Reading side-chain changes in a minibinder against arsenate reductase

The target is arsenate reductase from Rhodobacterales: MLIYGLKNCDTCRKAMRSLPDAKLIDVRADGVPVDVMGQAFNTFGDALVNKRSTTWRALTESQRAEDTLELLSEHPALMKRPLIACNDKVFLGWNNEIEADIKALS

The starting binder is a helical miniprotein of 73 residues: QSLLERVRRRIEASLRARDFRETERLLWIWYGKLMRRRRAGEATPEEERFLEYIHEADERARRLRAAERRAAQ

The site on the target runs from a helical stretch ending at D30, through the G31–P33 loop, into the helix carrying V34, M37 and F41. Alongside lies a helical segment with L69, S73 and the acidic E70 and E74. The binder meets this surface with its second and third helices. All structures and effects described here come from computation, and none has been measured by experiment. Each variant is made from the best design so far, called the incumbent, and every change is in the binder.

T23S+W28Y alters helix 2, where T23 has no lasting target contact and W28 rests against the target's V32, V34, M37, L69, L72 and S73. Should this variant be considered a downgrade from the starting design?

No, it is a predicted upgrade and becomes the incumbent. Y28 keeps much of the packing and adds a hydrogen bond to the backbone of target V32, while binder E24 and R62 lose their bonds to the target backbone. Since S23 stays out of contact, tyrosine is the likelier cause, though the changes are not tested separately.

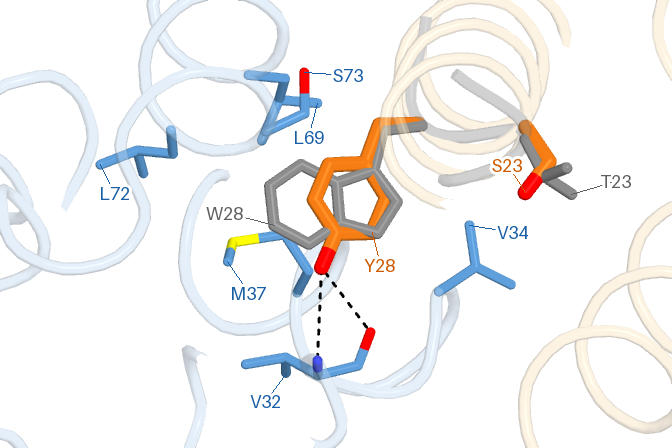
W28Y and T23S with target V32, V34, M37, L69, L72 and S73, showing old side chains in gray, new ones in orange and target residues in blue. These views use one predicted model apiece and draw its polar contacts as dashes; only those that persist from model to model count as bonds in the text.

Y28I replaces that tyrosine, with its bond to target V32 and its hydrophobic contacts. Is this an improvement over the incumbent?

No, it is modelled as a step backward. I28 reaches only target S73, and binder R25 loses its salt bridge to target E70. A shorter, branched side chain probably cannot span the patch that the ring covers.

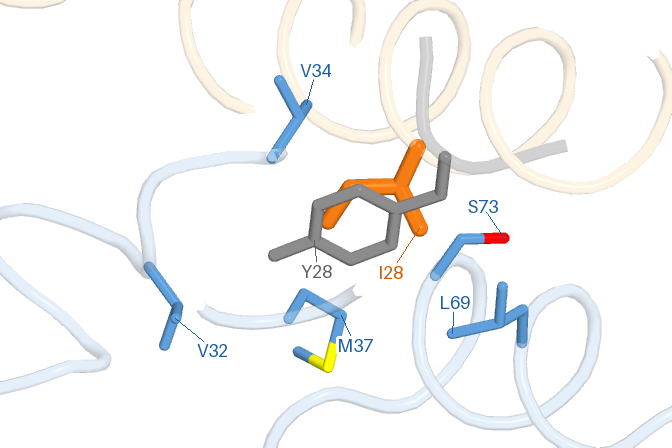
Y28I with target V32, V34, M37, L69 and S73.

R21H+I29H puts histidines into helix 2, where R21 grazes target S73 and E74 and I29 leans on target E70. If built, would this variant beat the incumbent?

Probably not; it is expected to fall short. H21 touches target E74 and H29 hydrogen-bonds to target E70. These look like useful contacts, so they leave the decline unexplained.

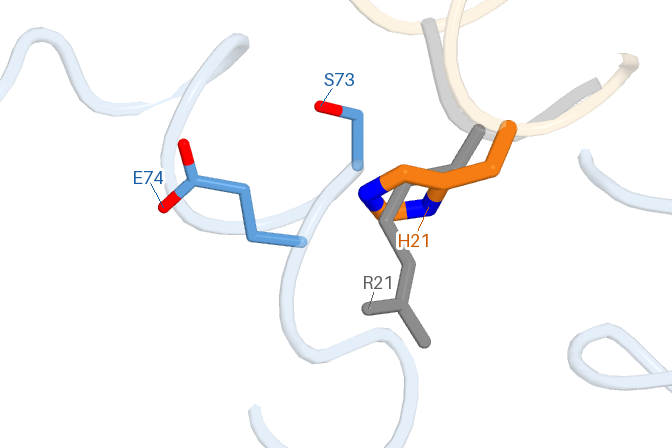
R21H beside target S73 and E74.

E24H+R62L changes E24 in helix 2, which skims target G31, V32 and S73, and R62 in helix 3, which lies against target P33. Does it reduce affinity?

Yes, predicted affinity falls sharply. The binder can no longer be placed reliably on the target, so there are no new contacts to read and neither change can be singled out.

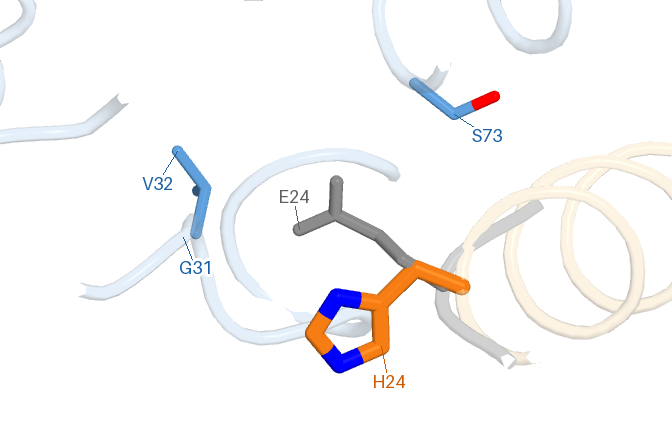
E24H near target G31, V32 and S73.

R25E+R39Q replaces two helix 2 arginines: R25 forms a salt bridge with target E70, and R39 just reaches target N42. Would this be a gain or a loss for binding?

A predicted loss. E25 sits close to the target's E70 and E74, while Q39 remains marginal. Exchanging attraction for repulsion beside this acidic pair is the likely problem.

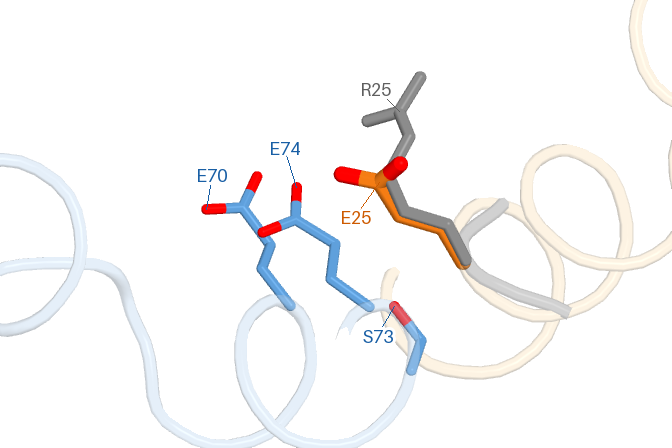
R25E with target E70, S73 and E74.

E24Y+E52R+R65K spans both contact helices. E24 is at the fringe of the target loop, E52 has no regular partner on the target, and R65 hydrogen-bonds to the backbone of target R28 and A29 while touching D30. Does the variant cost us anything in binding?

Yes, the computed cost is large, and no dependable arrangement of the complex emerges. Lysine may be unable to bridge backbone carbonyls as arginine's broad tip can, but the other changes could matter as much.

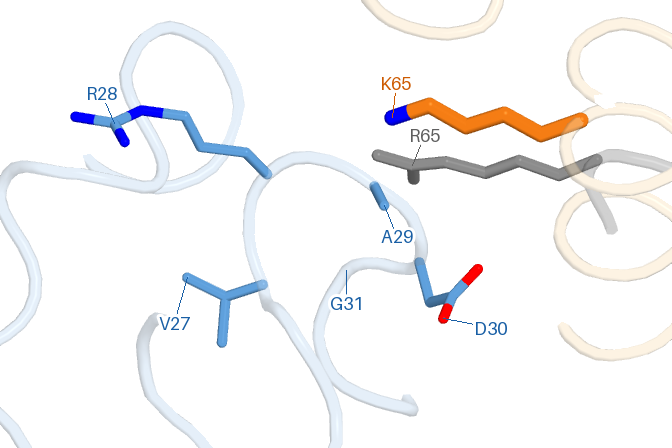
R65K with target residues V27 through G31.

R25K+Y31F+R39L changes three helix 2 residues: R25 pairs with target E70, Y31 lies over target V34 and G38, and R39 brushes target N42. Should we count it as a downgrade?

Yes, the prediction is a downgrade. K25 pairs with target E74 instead, F31 keeps the ring's contacts, and L39 stays peripheral. Binder Y28 also loses target L69. The shifted pairing may loosen the fit, despite a new salt bridge from binder R36 to target D67.

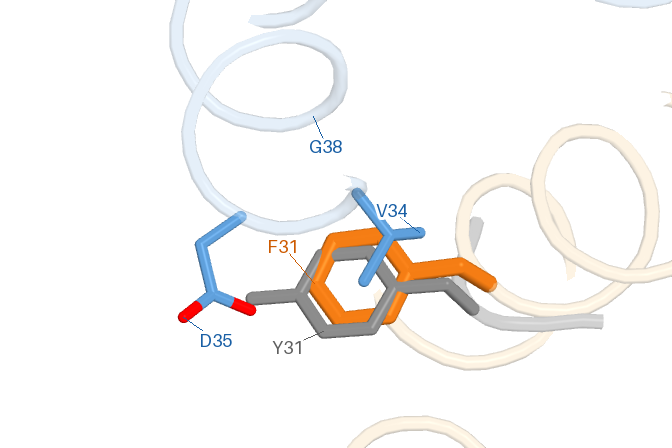
Y31F with target V34, D35 and G38.

Y28F removes only the hydroxyl from the helix 2 tyrosine that bonds to target V32. Does it improve on the incumbent?

No, predicted binding takes a step backward. F28 still meets target V34, M37 and S73, but loses the backbone bond and the contact with L69. This clean comparison suggests that the hydroxyl matters, perhaps also by positioning the ring.

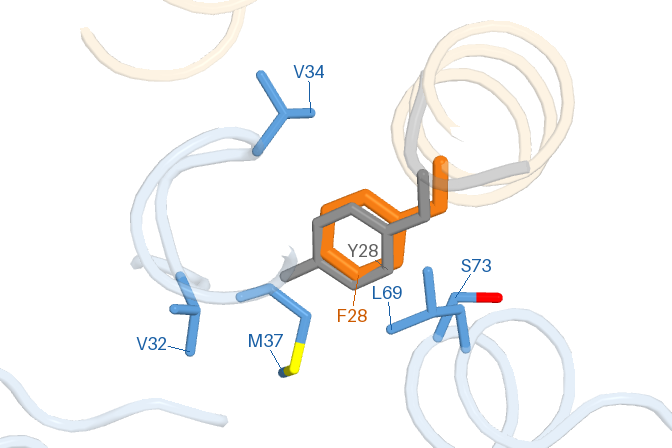
Y28F with target V32, V34, M37, L69 and S73.

H55F+R69I alters helix 3, where H55 touches target D35 and R69 forms a salt bridge with target D30. Assuming it were built, would it outdo the incumbent?

Probably not; it is predicted to fall far short, with no trustworthy binding geometry. Both changes put nonpolar groups where the binder faces aspartates, which is plausibly a poor match.

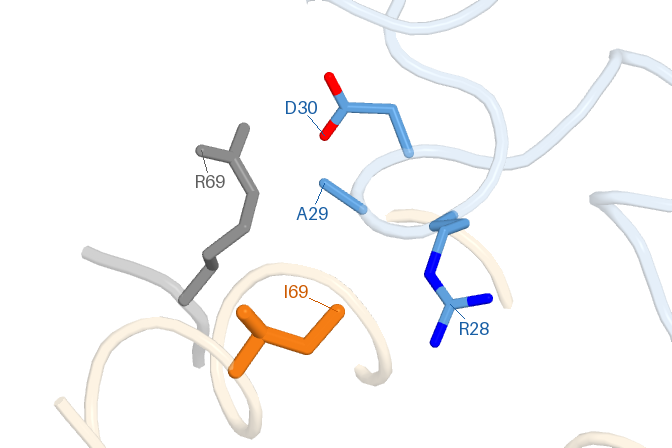
R69I near target R28, A29 and D30.

R21H+R25H replaces the helix 2 arginines near the target's acidic segment, R21 lightly touching S73 and E74 and R25 paired with E70. Does this lower affinity?

Yes, modelled affinity drops greatly. H21 has no lasting contact, and H25 bonds to target S73 and touches E74 in place of the salt bridge. Binder Y28, Y31 and I54 all lose some packing. Histidine, shorter and mostly neutral, seems a poor substitute for arginine here.

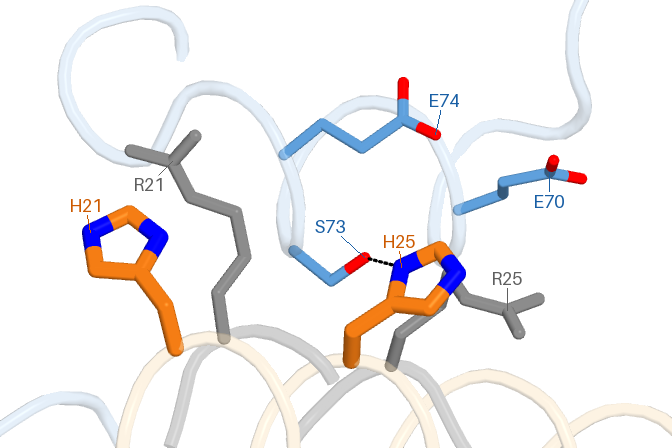
R25H and R21H with target E70, S73 and E74.

Y28V puts valine where the binder's tyrosine bonds to target V32 and covers V34, M37, L69 and S73. Is that a gain or a loss?

A large computed loss, which leaves the binder's placement uncertain. Valine offers neither the ring's reach nor its hydroxyl, and so strong an effect from one change suggests that this position anchors the interface.

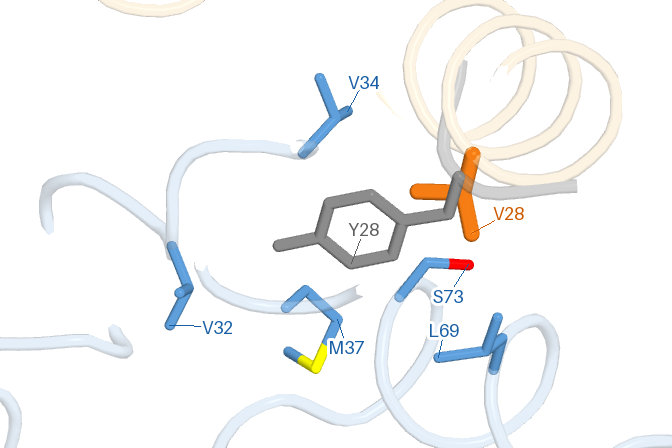
Y28V with target V32, V34, M37, L69 and S73.

H55K+R65G changes the helix 3 residues that touch target D35 and hold the backbone of target R28 and A29, respectively. Does binding pay a price?

Yes, a heavy one in the prediction, and no convincing complex forms. Glycine cannot make arginine's side-chain bonds and may weaken the helix. Any attraction between K55 and target D35 apparently fails to compensate, though lysine's own effect is unknown.

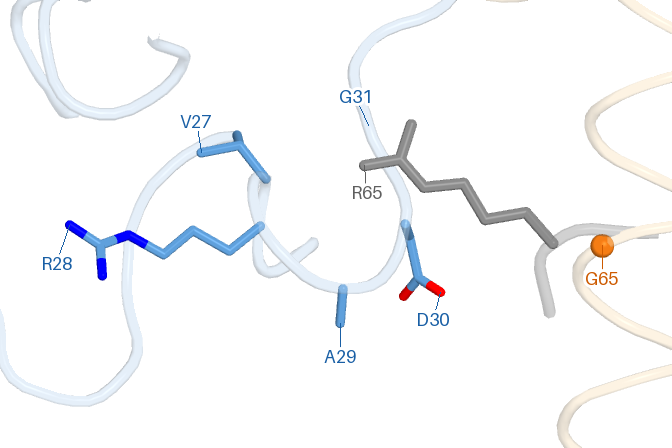
R65G with target residues V27 through G31.

R69V replaces the arginine near the end of helix 3 that pairs with target D30. Should this be considered a downgrade?

Yes, it is a modelled downgrade. V69 touches target A29 but cannot form the salt bridge, and a new bond from binder R65 to the backbone of target V27 does not make up the difference. The charge pair appears useful even at the edge of the site.

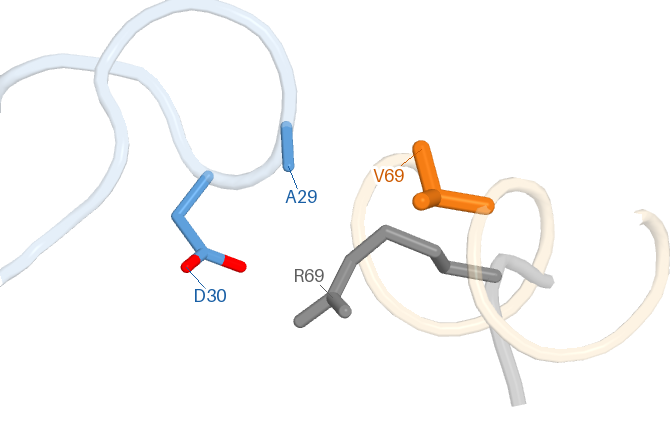
R69V beside target A29 and D30.

Y28G+Y31L replaces both helix 2 tyrosines, which share target V34, with Y28 also reaching the target's M37 and L69 and Y31 its G38. Is the variant an improvement?

No, it is predicted to be a long step backward, and the binder finds no well-defined seat. Removing both rings probably strips much of the central packing, though the share due to Y31L cannot be separated.

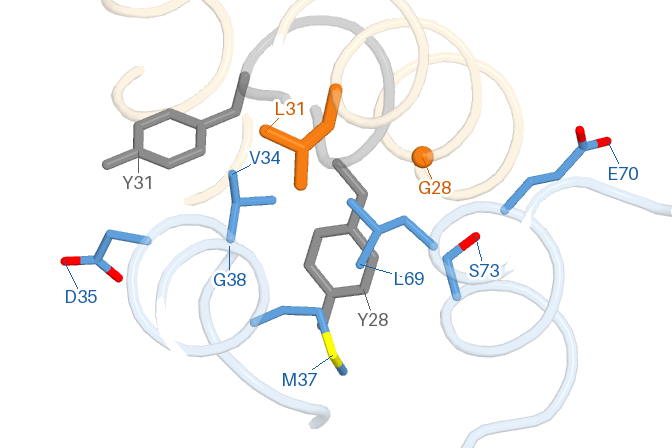
Y28G and Y31L with target V34, D35, M37, G38, L69, E70 and S73.

L27M+W30E+F50M changes L27 in helix 2, which grazes target V34, along with W30 in helix 2 and F50 in helix 3, neither in regular contact with the target. If made, would it beat the incumbent?

Most likely yes, by the prediction, and all three changes carry forward. The new side chains engage the target no more than the old ones. Binder R62 regains bonds to the backbone of target D30 and G31, while binder Y31 and D58 lose contact with target G38 and P33, respectively. Those R62 bonds also appear in poorer variants, so the contacts do not explain the gain. A subtle adjustment between the binder's helices is one possibility.

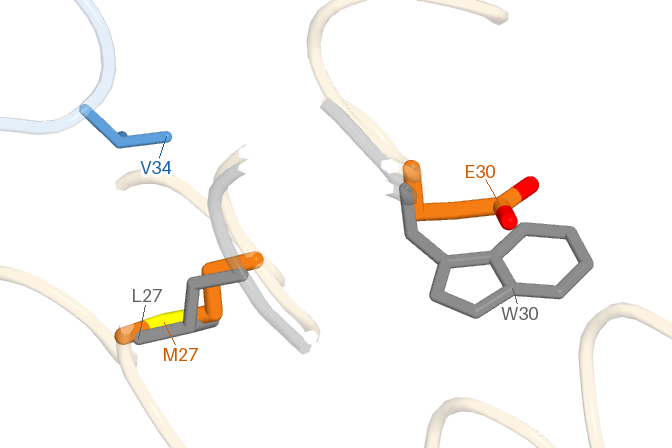
L27M and W30E with target V34.

G32D adds an acidic side chain at a helix 2 glycine that has no persistent target contact. Does it reduce affinity?

No, predicted affinity rises greatly, and this variant becomes the incumbent. Binder D32 settles against target F41 and L69, and binder D58 recovers its contact with target P33. Aspartate is an unusual partner for hydrophobic residues, so the benefit may come from filling space or from replacing a flexible glycine in a helix. Nothing here shows that the charge itself helps.

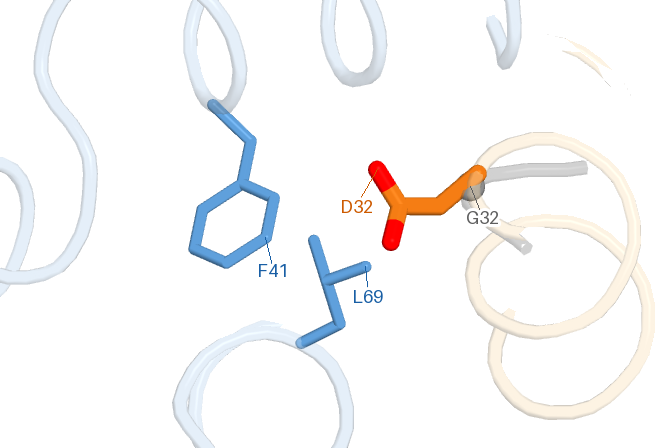
G32D beside target F41 and L69.

R62Q replaces the helix 3 arginine that now bonds to the backbone of target D30 and G31 and rests on P33. Would it be a gain or a loss?

Neither; computed binding is about the same, and the incumbent keeps R62. Q62 retains the contact with target P33 without the hydrogen bonds, while binder R21 gains a bond to the backbone of target E74. The lost bonds seem either minor or readily offset.

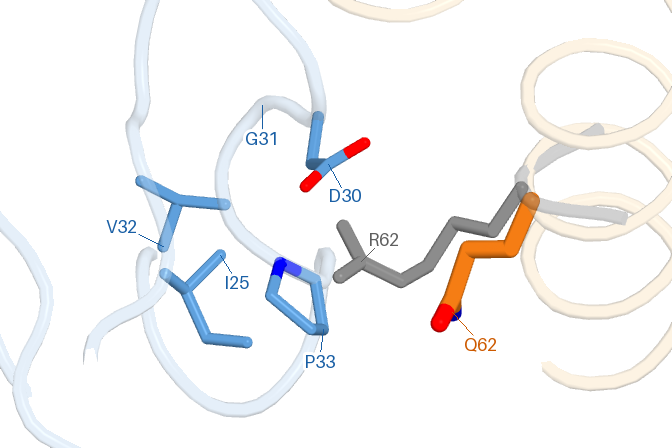
R62Q with target I25, D30, G31, V32 and P33.

Y31F+D58Y changes Y31 in helix 2, now against target V34 and D35, and D58 in helix 3, which touches target P33 and V34 and bonds to the V34 backbone. Does it cost anything in binding?

Yes, a great deal of predicted binding is lost. F31 keeps its contacts, but Y58 bonds to the backbone of target V32 instead, and binder R62 loses its hold on target D30, G31 and P33. The bulky ring probably crowds the loop and gives up a well-placed bond. Y31F may contribute too, as it is never tested alone.

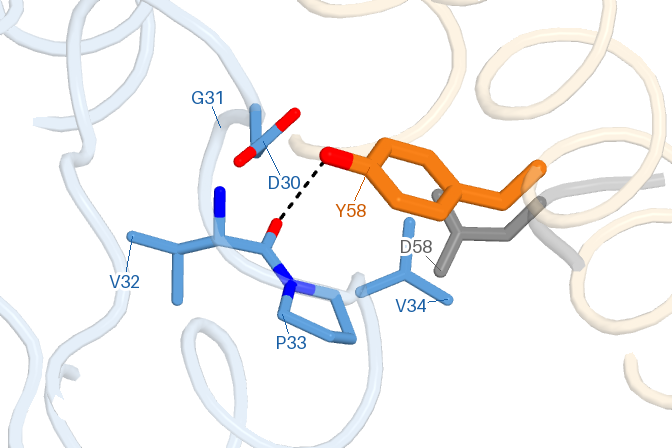
D58Y with target residues D30 through V34.

The best design overall carries T23S+L27M+W28Y+W30E+G32D+F50M, has a confidently modelled interface, and is predicted to bind far better than the start: QSLLERVRRRIEASLRARDFRESERLMYIEYDKLMRRRRAGEATPEEERMLEYIHEADERARRLRAAERRAAQ

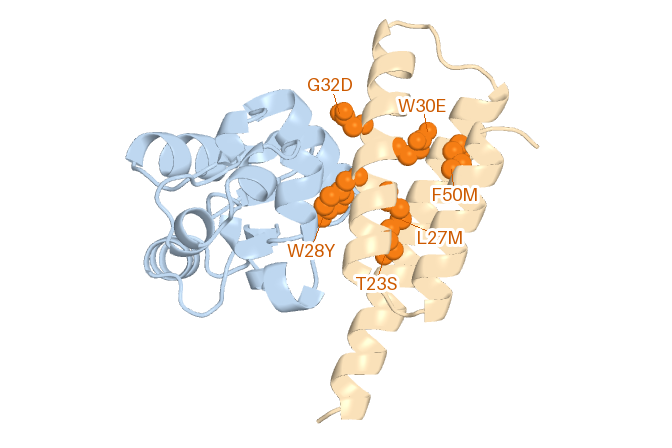
The whole final complex, with the target in pale blue, the binder in pale orange and side chains that differ from the start as orange spheres.

For this target, the predictions favor tyrosine at binder position 28, where it covers target V34, M37 and L69 and bonds to the V32 backbone. Phenylalanine and isoleucine do worse there, and valine much worse. At binder position 32 they strongly favor aspartate, which reaches target F41 and L69, over glycine; other side chains are untested.

Around this center, the predictions favor arginine at binder positions 25 and 69, facing target E70 and D30. They also appear to favor D58 and R65 as partners for the target backbone, with Y31 and H55 retained beside target V34 and D35. Among these positions, only 69 is tested alone. Binder position 62 accepts glutamine, and the binder's M27, E30 and M50 help as a group with almost no direct contact.

The changes to avoid, on these predictions, are shrinking the central tyrosine, placing an acid beside target E70 and E74, exchanging the partners of target D30 for nonpolar residues, and pressing a bulky ring against the target loop from position 58.